# Mutating a nanobody against a Pseudomonas DUF7716 domain-containing protein

Target, a DUF7716 domain-containing protein from Pseudomonas: MAEKKWGGEMVVYENLDILISEFKSLDKFGTLFVNRVQWARYPADAQIFLLVGDDELEDLNDQGCPVLAAENDAEYLLDVELFQSVVELQIEKMPDSAVSDFIFSINYYLENDDFYAPH

Starting nanobody, numbered sequentially rather than by an antibody scheme: QVQLVESGGGLVQAGGSLRLSCAASGFTFKHSILHWYRQAPGKEREWVAAIRLGGGSTHYADSVKGRFTISRDNAKNTVYLQMNSLKPEDTAVYYCNVVIRSPKGPNEMYWGQGTQVTVSA

All structures and binding outcomes described here were predicted by computer, and none came from an experiment.

## 1. Val99 to Asp and Arg101 to Tyr

The first design mutated two residues in the binder's CDR3. Val99 had rested against target Gly64, while Arg101 had formed salt bridges with target Glu56 and Asp79 and leaned on Tyr76. The double mutation seemed to hurt predicted binding badly.

No reliable complex emerged. Removing a positive charge and adding a negative one near acidic target residues was a plausible cause, though neither mutation was isolated.

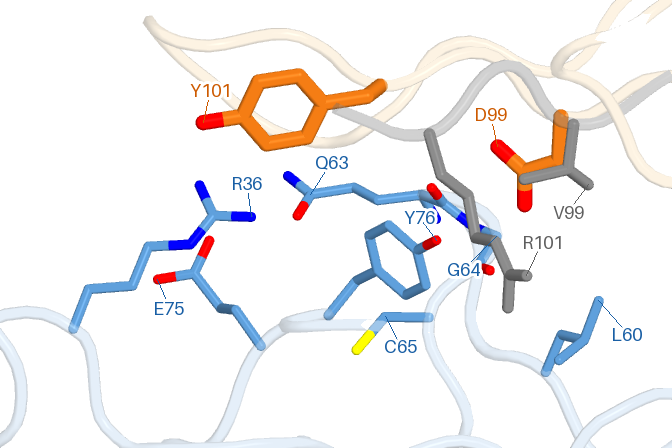
Val99 to Asp and Arg101 to Tyr on the earlier pose, with old side chains gray, new ones orange, and target residues, including Gly64 and Tyr76, blue. The close-ups each come from a single predicted structure, whose polar contacts are dashed; some don't hold up in repeat predictions, and the text doesn't count them.

## 2. Arg52 to Lys

In CDR2, binder Arg52 had hydrogen-bonded to the target's Phe29 backbone and Thr31, and paired with Glu56. Set against the starting design, the Lys variant was predicted to bind better, and it became the current lead.

Lys52 kept those contacts, added a bond to the target's Gly30 backbone and packed against Leu57, as did binder His35. Its compact ammonium group probably fitted this polar site better than the broad guanidinium of Arg.

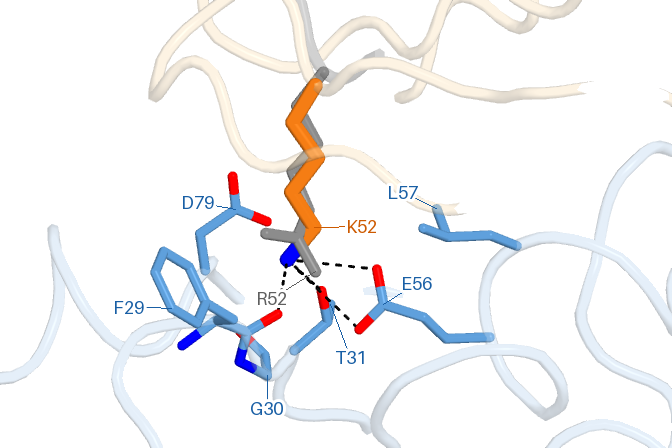
Arg52 to Lys beside target Phe29, Gly30, Thr31, Glu56 and Leu57.

## 3. His59 to Glu and Gly105 to Lys

His59, in the binder's CDR2, had lain against target Gly53 and Leu57, and the backbone of Gly105, in CDR3, had bonded to target Arg36. Compared with the current lead, this variant was predicted to bind far more weakly.

It could not be placed with confidence. Either mutation might have brought like charges together: Glu near target Asp54, or Lys near target Arg36.

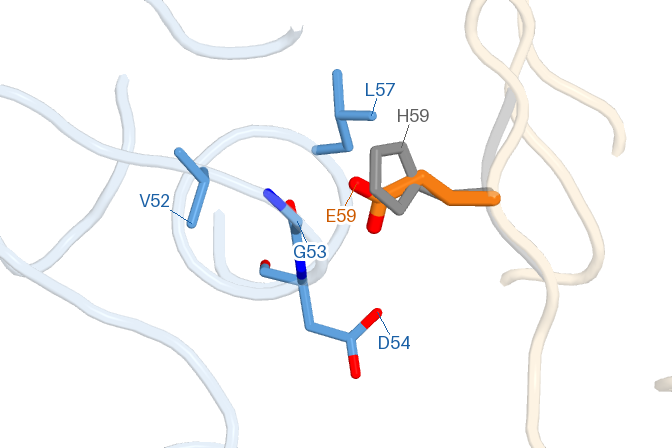
His59 to Glu, overlaid on the earlier pose near target Gly53, Asp54 and Leu57.

## 4. Gly55 to Asn and Ser57 to Asn

In CDR2, binder Gly55 had only grazed target Glu81, while Ser57 had rested on target Phe29. The pair of mutations seemed to help predicted binding, and both were carried forward.

Asn55 hydrogen-bonded to target Glu81, and Asn57 added a bond to the Phe29 backbone while keeping the packing. The amides apparently reached partners that the smaller residues could not, but their separate contributions were unknown.

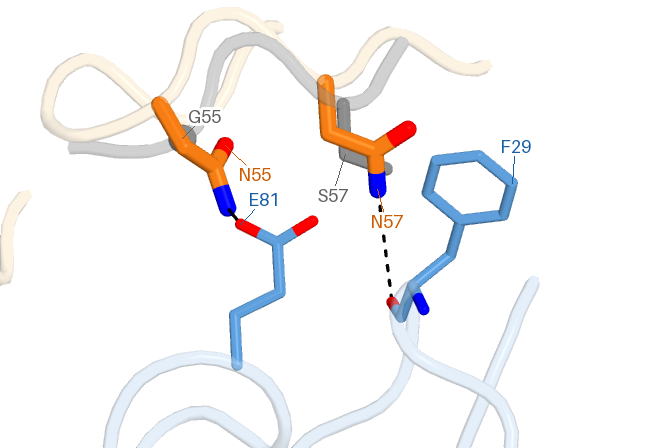
Gly55 to Asn and Ser57 to Asn with target Phe29 and Glu81.

## 5. Lys52 to Arg

Binder Lys52 now bonded to the target's Phe29 backbone and Thr31, and bridged Glu56 and Asp79. When the Arg variant was set against the current lead, its computed binding was inferior.

Arg52 made the same contacts, but binder Asn57 and His59 lost their bonds to the target backbone. The bulkier group may have displaced its CDR2 neighbours. Lys stayed, having been preferred in two backgrounds.

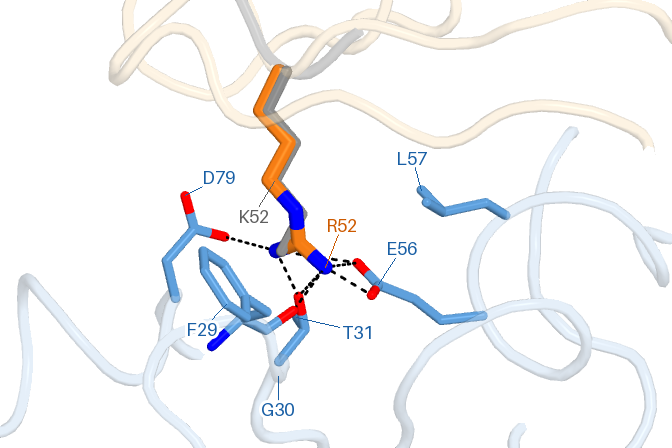
Lys52 to Arg among target Phe29, Thr31, Glu56 and Asp79.

## 6. His59 to Leu and Asn107 to Gln

Binder His59 had packed against target Gly53, Asp54 and Leu57, bonding to both the side chain and backbone of Asp54. In CDR3, Asn107 had bonded to the backbone of target Gln63 and Gly64. Versus the current lead, the variant was expected to bind more weakly.

Gln107 kept its bonds and also touched target Cys65. Leu59 retained some packing, but its side chain could not hydrogen-bond, which was the likelier source of the decline.

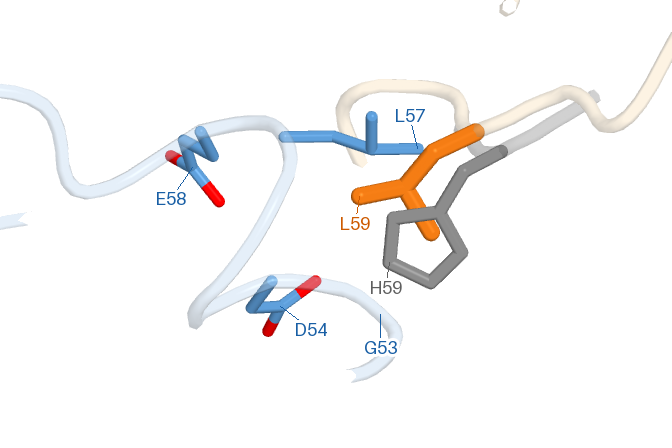
His59 to Leu next to target Gly53, Asp54 and Leu57.

## 7. Lys52 to Gly and Arg101 to Gly

Both binder residues had formed salt bridges with target Glu56 and Asp79. Removing their side chains seemed to hurt modelled binding severely.

No dependable pose was found, presumably because this acidic patch on the target had lost both of its positive partners. The glycines may also have loosened the loops.

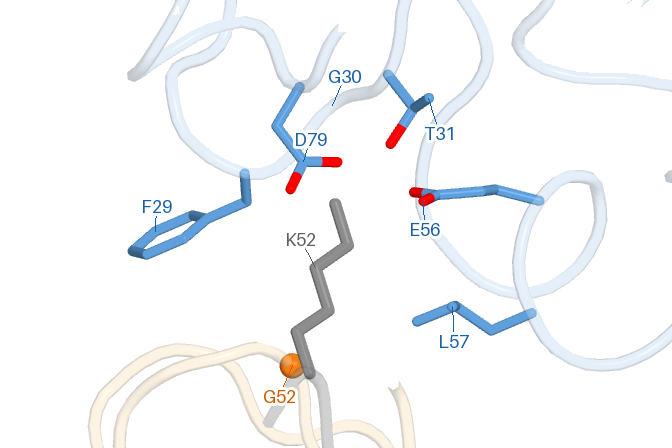
Lys52 to Gly, placed on the earlier pose by target Thr31, Glu56 and Asp79.

## 8. Lys52 to Ala and Asn57 to Thr

Binder Lys52 had engaged the acidic patch and, like Asn57, had bonded to the backbone of target Phe29. Against the current lead, this design's predicted binding was far inferior.

Ala52 merely brushed target Leu57, Thr57 kept only the packing on Phe29, and binder His59 lost its bonds to target Asp54. Losing the Lys network probably mattered most, although Thr may have contributed.

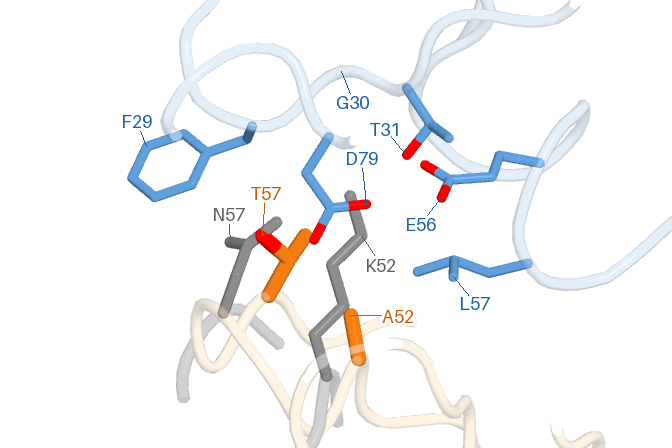
Lys52 to Ala and Asn57 to Thr with target Phe29, Glu56, Leu57 and Asp79.

## 9. Pro103 to Phe and Lys104 to His

In the binder's CDR3, Pro103 had sat against target Tyr76 and Leu110, while Lys104 only skimmed Arg36, Leu110 and Glu111. This variant was predicted to bind more tightly than the current lead, and replaced it.

Phe103 packed against target Arg36, Trp39, Leu77 and Leu110, with its backbone bonded to Arg36. His104 touched Leu110 and bonded to its backbone. Covering this largely hydrophobic surface likely outweighed losses elsewhere, including the salt bridge from binder Arg101 to target Glu56. Neither mutation could be credited alone.

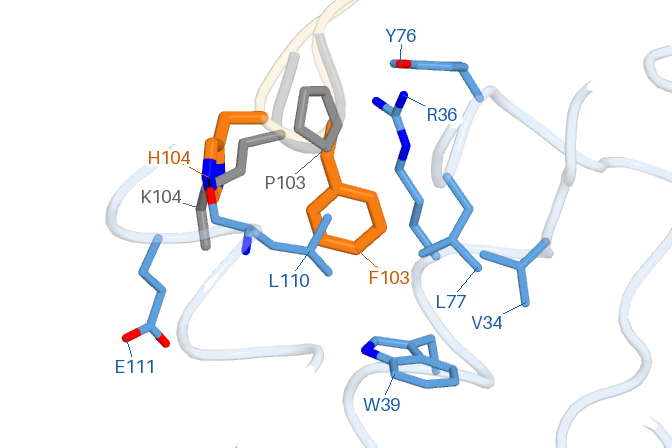
Pro103 to Phe and Lys104 to His near target Arg36, Trp39, Leu77 and Leu110.

## 10. Lys52 to Asn and Phe103 to Gln

Binder Lys52 had held the acidic patch, and Phe103 had covered the surface around target Trp39. These mutations seemed to hurt predicted binding greatly.

The design had no trustworthy pose. Neutral, polar amides probably supplied neither the charge for the first site nor the nonpolar surface for the second.

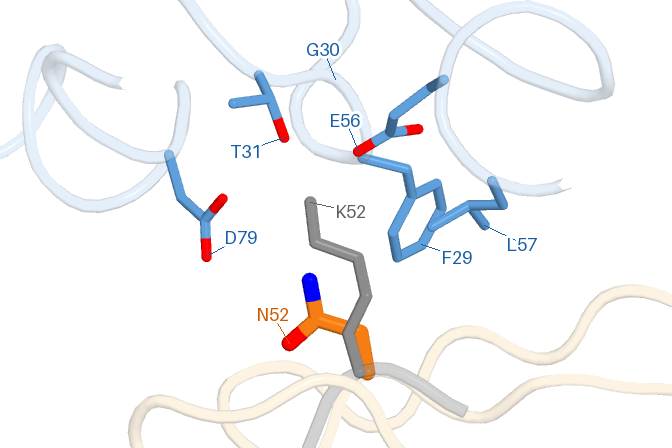
Lys52 to Asn, superimposed on the earlier pose near target Thr31, Glu56 and Asp79.

## 11. Arg101 to Met

In the current lead, binder Arg101 bonded to target Thr31, paired with Asp79 and lay against Tyr76. Set against that design, the Met variant showed far inferior computed binding.

Met101 preserved only the Tyr76 packing, and binder His31 and Asn107 also lost contacts. This single mutation suggested that a long side chain was not enough without the charged, hydrogen-bonding tip.

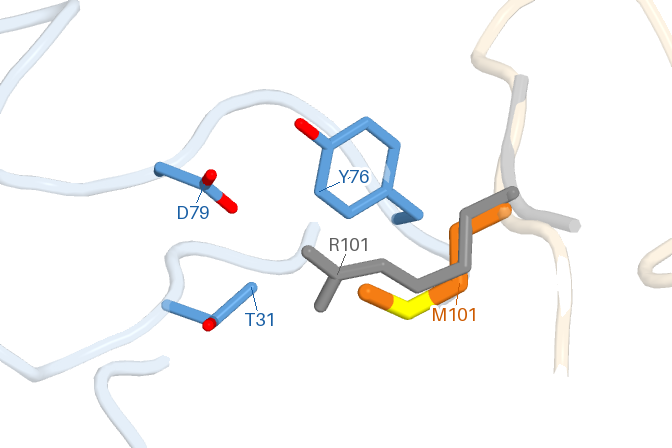
Arg101 to Met with target Thr31, Tyr76 and Asp79.

## 12. Ile33 to Ala and Phe103 to Tyr

Ile33, in the binder's CDR1, had packed against target Leu57, and Phe103 against target Arg36, Trp39, Leu77 and Leu110. Relative to the current lead, the variant was predicted to bind much more weakly.

Tyr103 reproduced the contacts of Phe, whereas Ala33 hardly reached Leu57. Lost hydrophobic packing was the simpler explanation, though a cost from the new hydroxyl could not be excluded.

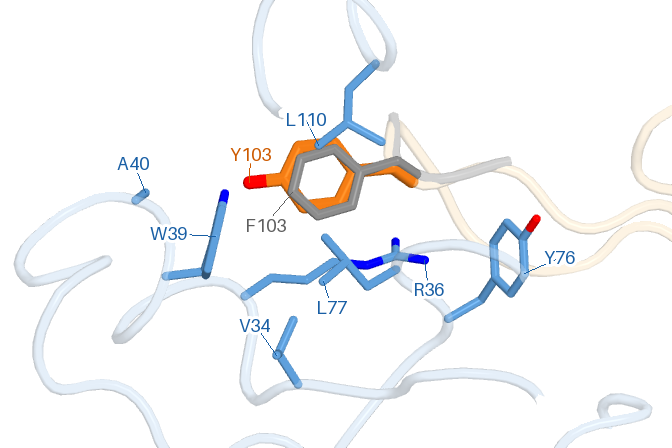
Phe103 to Tyr beside target Arg36, Trp39, Leu77 and Leu110.

## 13. Ala50 to Leu

Binder Ala50, in CDR2, had made only glancing contact with target Leu57. The mutation to Leu seemed to hurt predicted binding.

Leu50 did pack against Leu57, but binder Ile33 and Lys52 no longer did, and Lys52 lost its bond to target Gly30. The larger side chain appeared to gain its contact by crowding out useful neighbours.

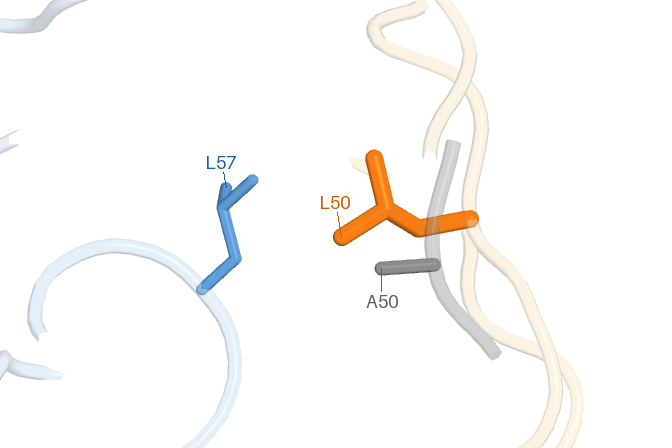
Ala50 to Leu next to target Leu57.

## 14. Arg101 to Val

Binder Arg101, which contacted target Thr31, Tyr76 and Asp79, was replaced with a short, branched residue. The variant's modelled binding was inferior to that of the current lead.

Like Met, Val kept only the Tyr76 packing, again pointing to the value of the polar contacts. The contacts did not explain why Val cost less than Met.

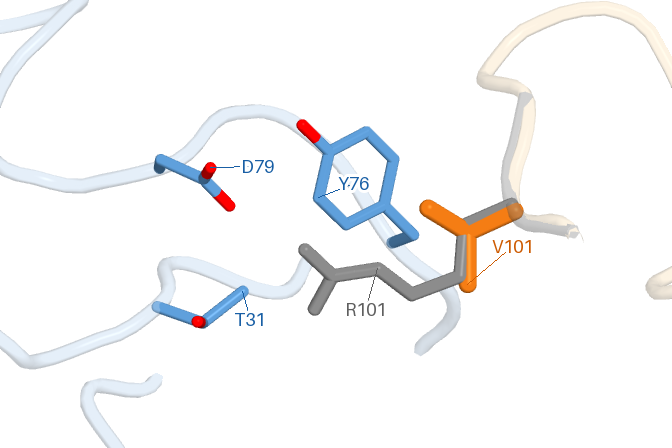
Arg101 to Val with target Thr31, Tyr76 and Asp79.

## 15. Asn55 to Ser and Val99 to Thr

Binder Asn55 by now only brushed target Lys28 and Glu81, while Val99 still rested on target Gly64. The variant and the current lead were predicted to bind about equally, so the lead stayed.

Ser55 lightly touched Glu81, Thr99 lightly touched Gly64, and binder Arg101 regained its salt bridge to target Glu56. Either these conservative mutations cost little, or gains elsewhere offset them.

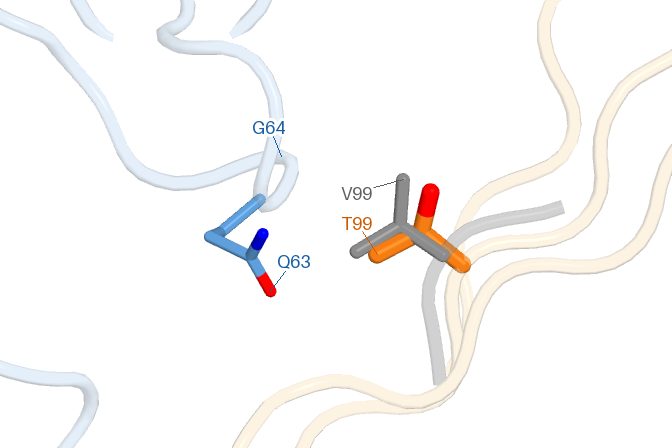
Val99 to Thr near target Gln63 and Gly64.

## 16. Ser102 to Tyr and Asn107 to Asp

In CDR3, binder Ser102 had bonded through its backbone to target Arg36, and Asn107 had bonded to the backbone of target Gln63 and Gly64. Together the mutations seemed to hurt computed binding.

Tyr102 kept the backbone bond and added no contact, while Asp107 scarcely touched Gln63. Unlike an amide, a carboxylate cannot donate hydrogen bonds, which may have explained the decline, although Asp was not tested alone.

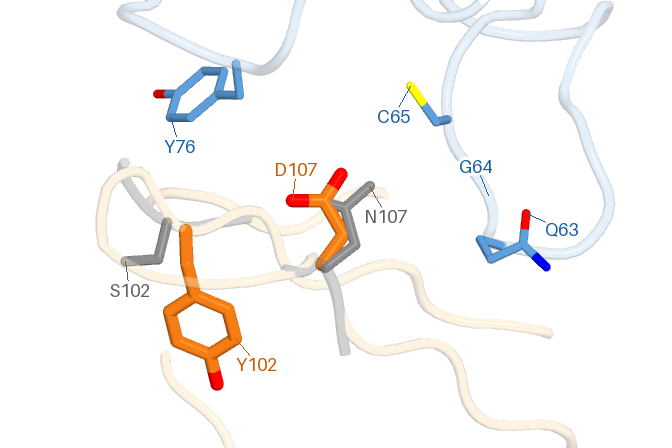
Ser102 to Tyr and Asn107 to Asp with target Gln63, Gly64, Cys65 and Tyr76.

## 17. Asn57 to Gln and His59 to Gln

Binder Asn57 had leaned on target Phe29, and His59 had bonded to target Asp54 while touching Gly53 and Leu57. Set against the current lead, this design had far inferior predicted binding.

The nanobody shifted on the target. Gln57 found no stable partner, and Gln59 instead met the target's Lys5 backbone and Trp6. The more flexible side chains apparently failed to hold CDR2 in place.

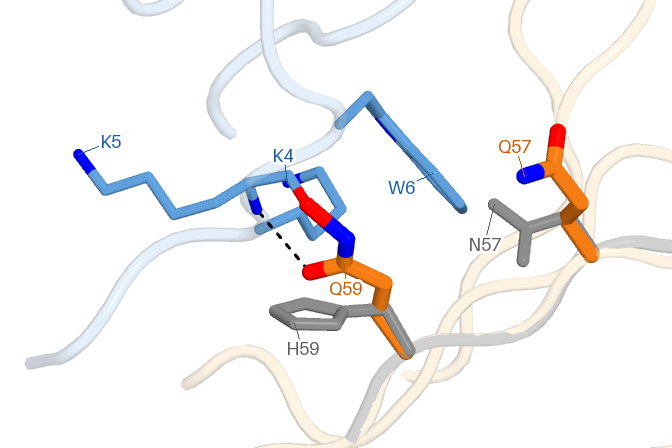
Asn57 to Gln and His59 to Gln with target Lys4, Lys5 and Trp6, the old binder overlaid on the new pose.

## 18. Ile33 to Gly

This mutation removed the side chain of binder Ile33, which had pressed against target Leu57. Versus the current lead, the variant was expected to bind far more weakly.

Gly33 made no lasting contact. Elsewhere in CDR1, Lys30 lost contacts with target Asp113, and His31 its packing on target Tyr76. Consistent with design 12, Ile probably both covered Leu57 and steadied its own loop.

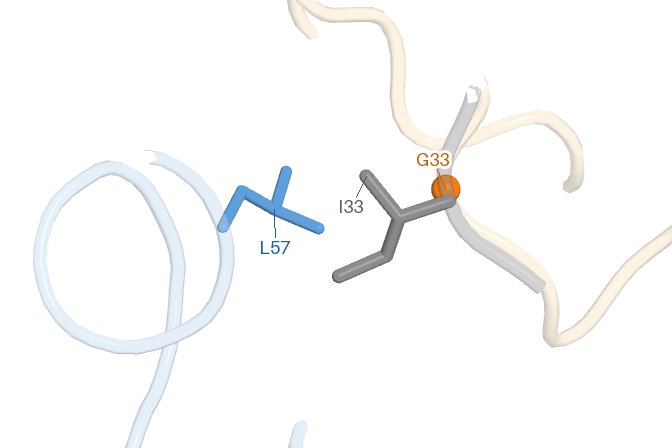
Ile33 to Gly beside target Leu57, the old binder overlaid on the new pose.

## The final design and what the target favored

Design 9 was the best overall, with a confidently modelled interface and far better predicted binding than the start. It carried Arg52 to Lys, Gly55 to Asn, Ser57 to Asn, Pro103 to Phe and Lys104 to His.

Final sequence: QVQLVESGGGLVQAGGSLRLSCAASGFTFKHSILHWYRQAPGKEREWVAAIKLGNGNTHYADSVKGRFTISRDNAKNTVYLQMNSLKPEDTAVYYCNVVIRSFHGPNEMYWGQGTQVTVSA

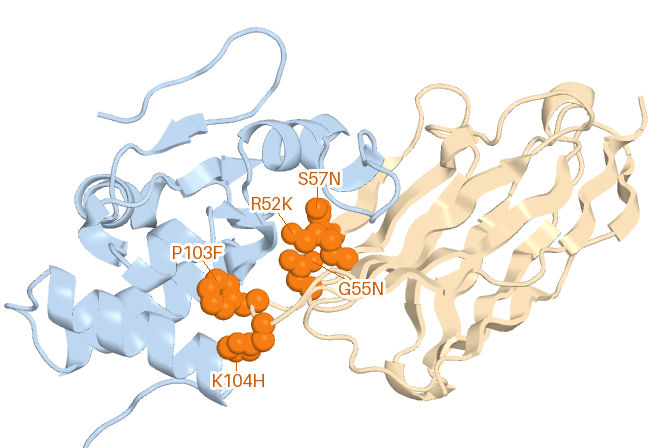
The final complex, with the target pale blue, the binder pale orange and the mutated side chains as orange spheres.

The predictions favored positive charge facing target Glu56 and Asp79, supplied by Lys rather than Arg at binder position 52 and by Arg at 101. They also favored hydrophobic Ile33 against target Leu57, with a small residue at 50 to leave it room, and the ring-bearing pair Phe103 and His104 on the surface around target Trp39 and Leu110. Hydrogen-bonding side chains appeared to complete the interface: binder His59 at target Asp54, and an amide at 107 for the backbone of target Gln63 and Gly64. Binder Asn57 rested on target Phe29, while positions 55 and 99 tolerated a conservative pair of mutations.

The predictions argued against removing either positive charge, shrinking Ile33 or enlarging Ala50. On the less direct evidence of paired mutations, they also argued against replacing His59 or placing acidic residues at binder positions 59, 99 or 107.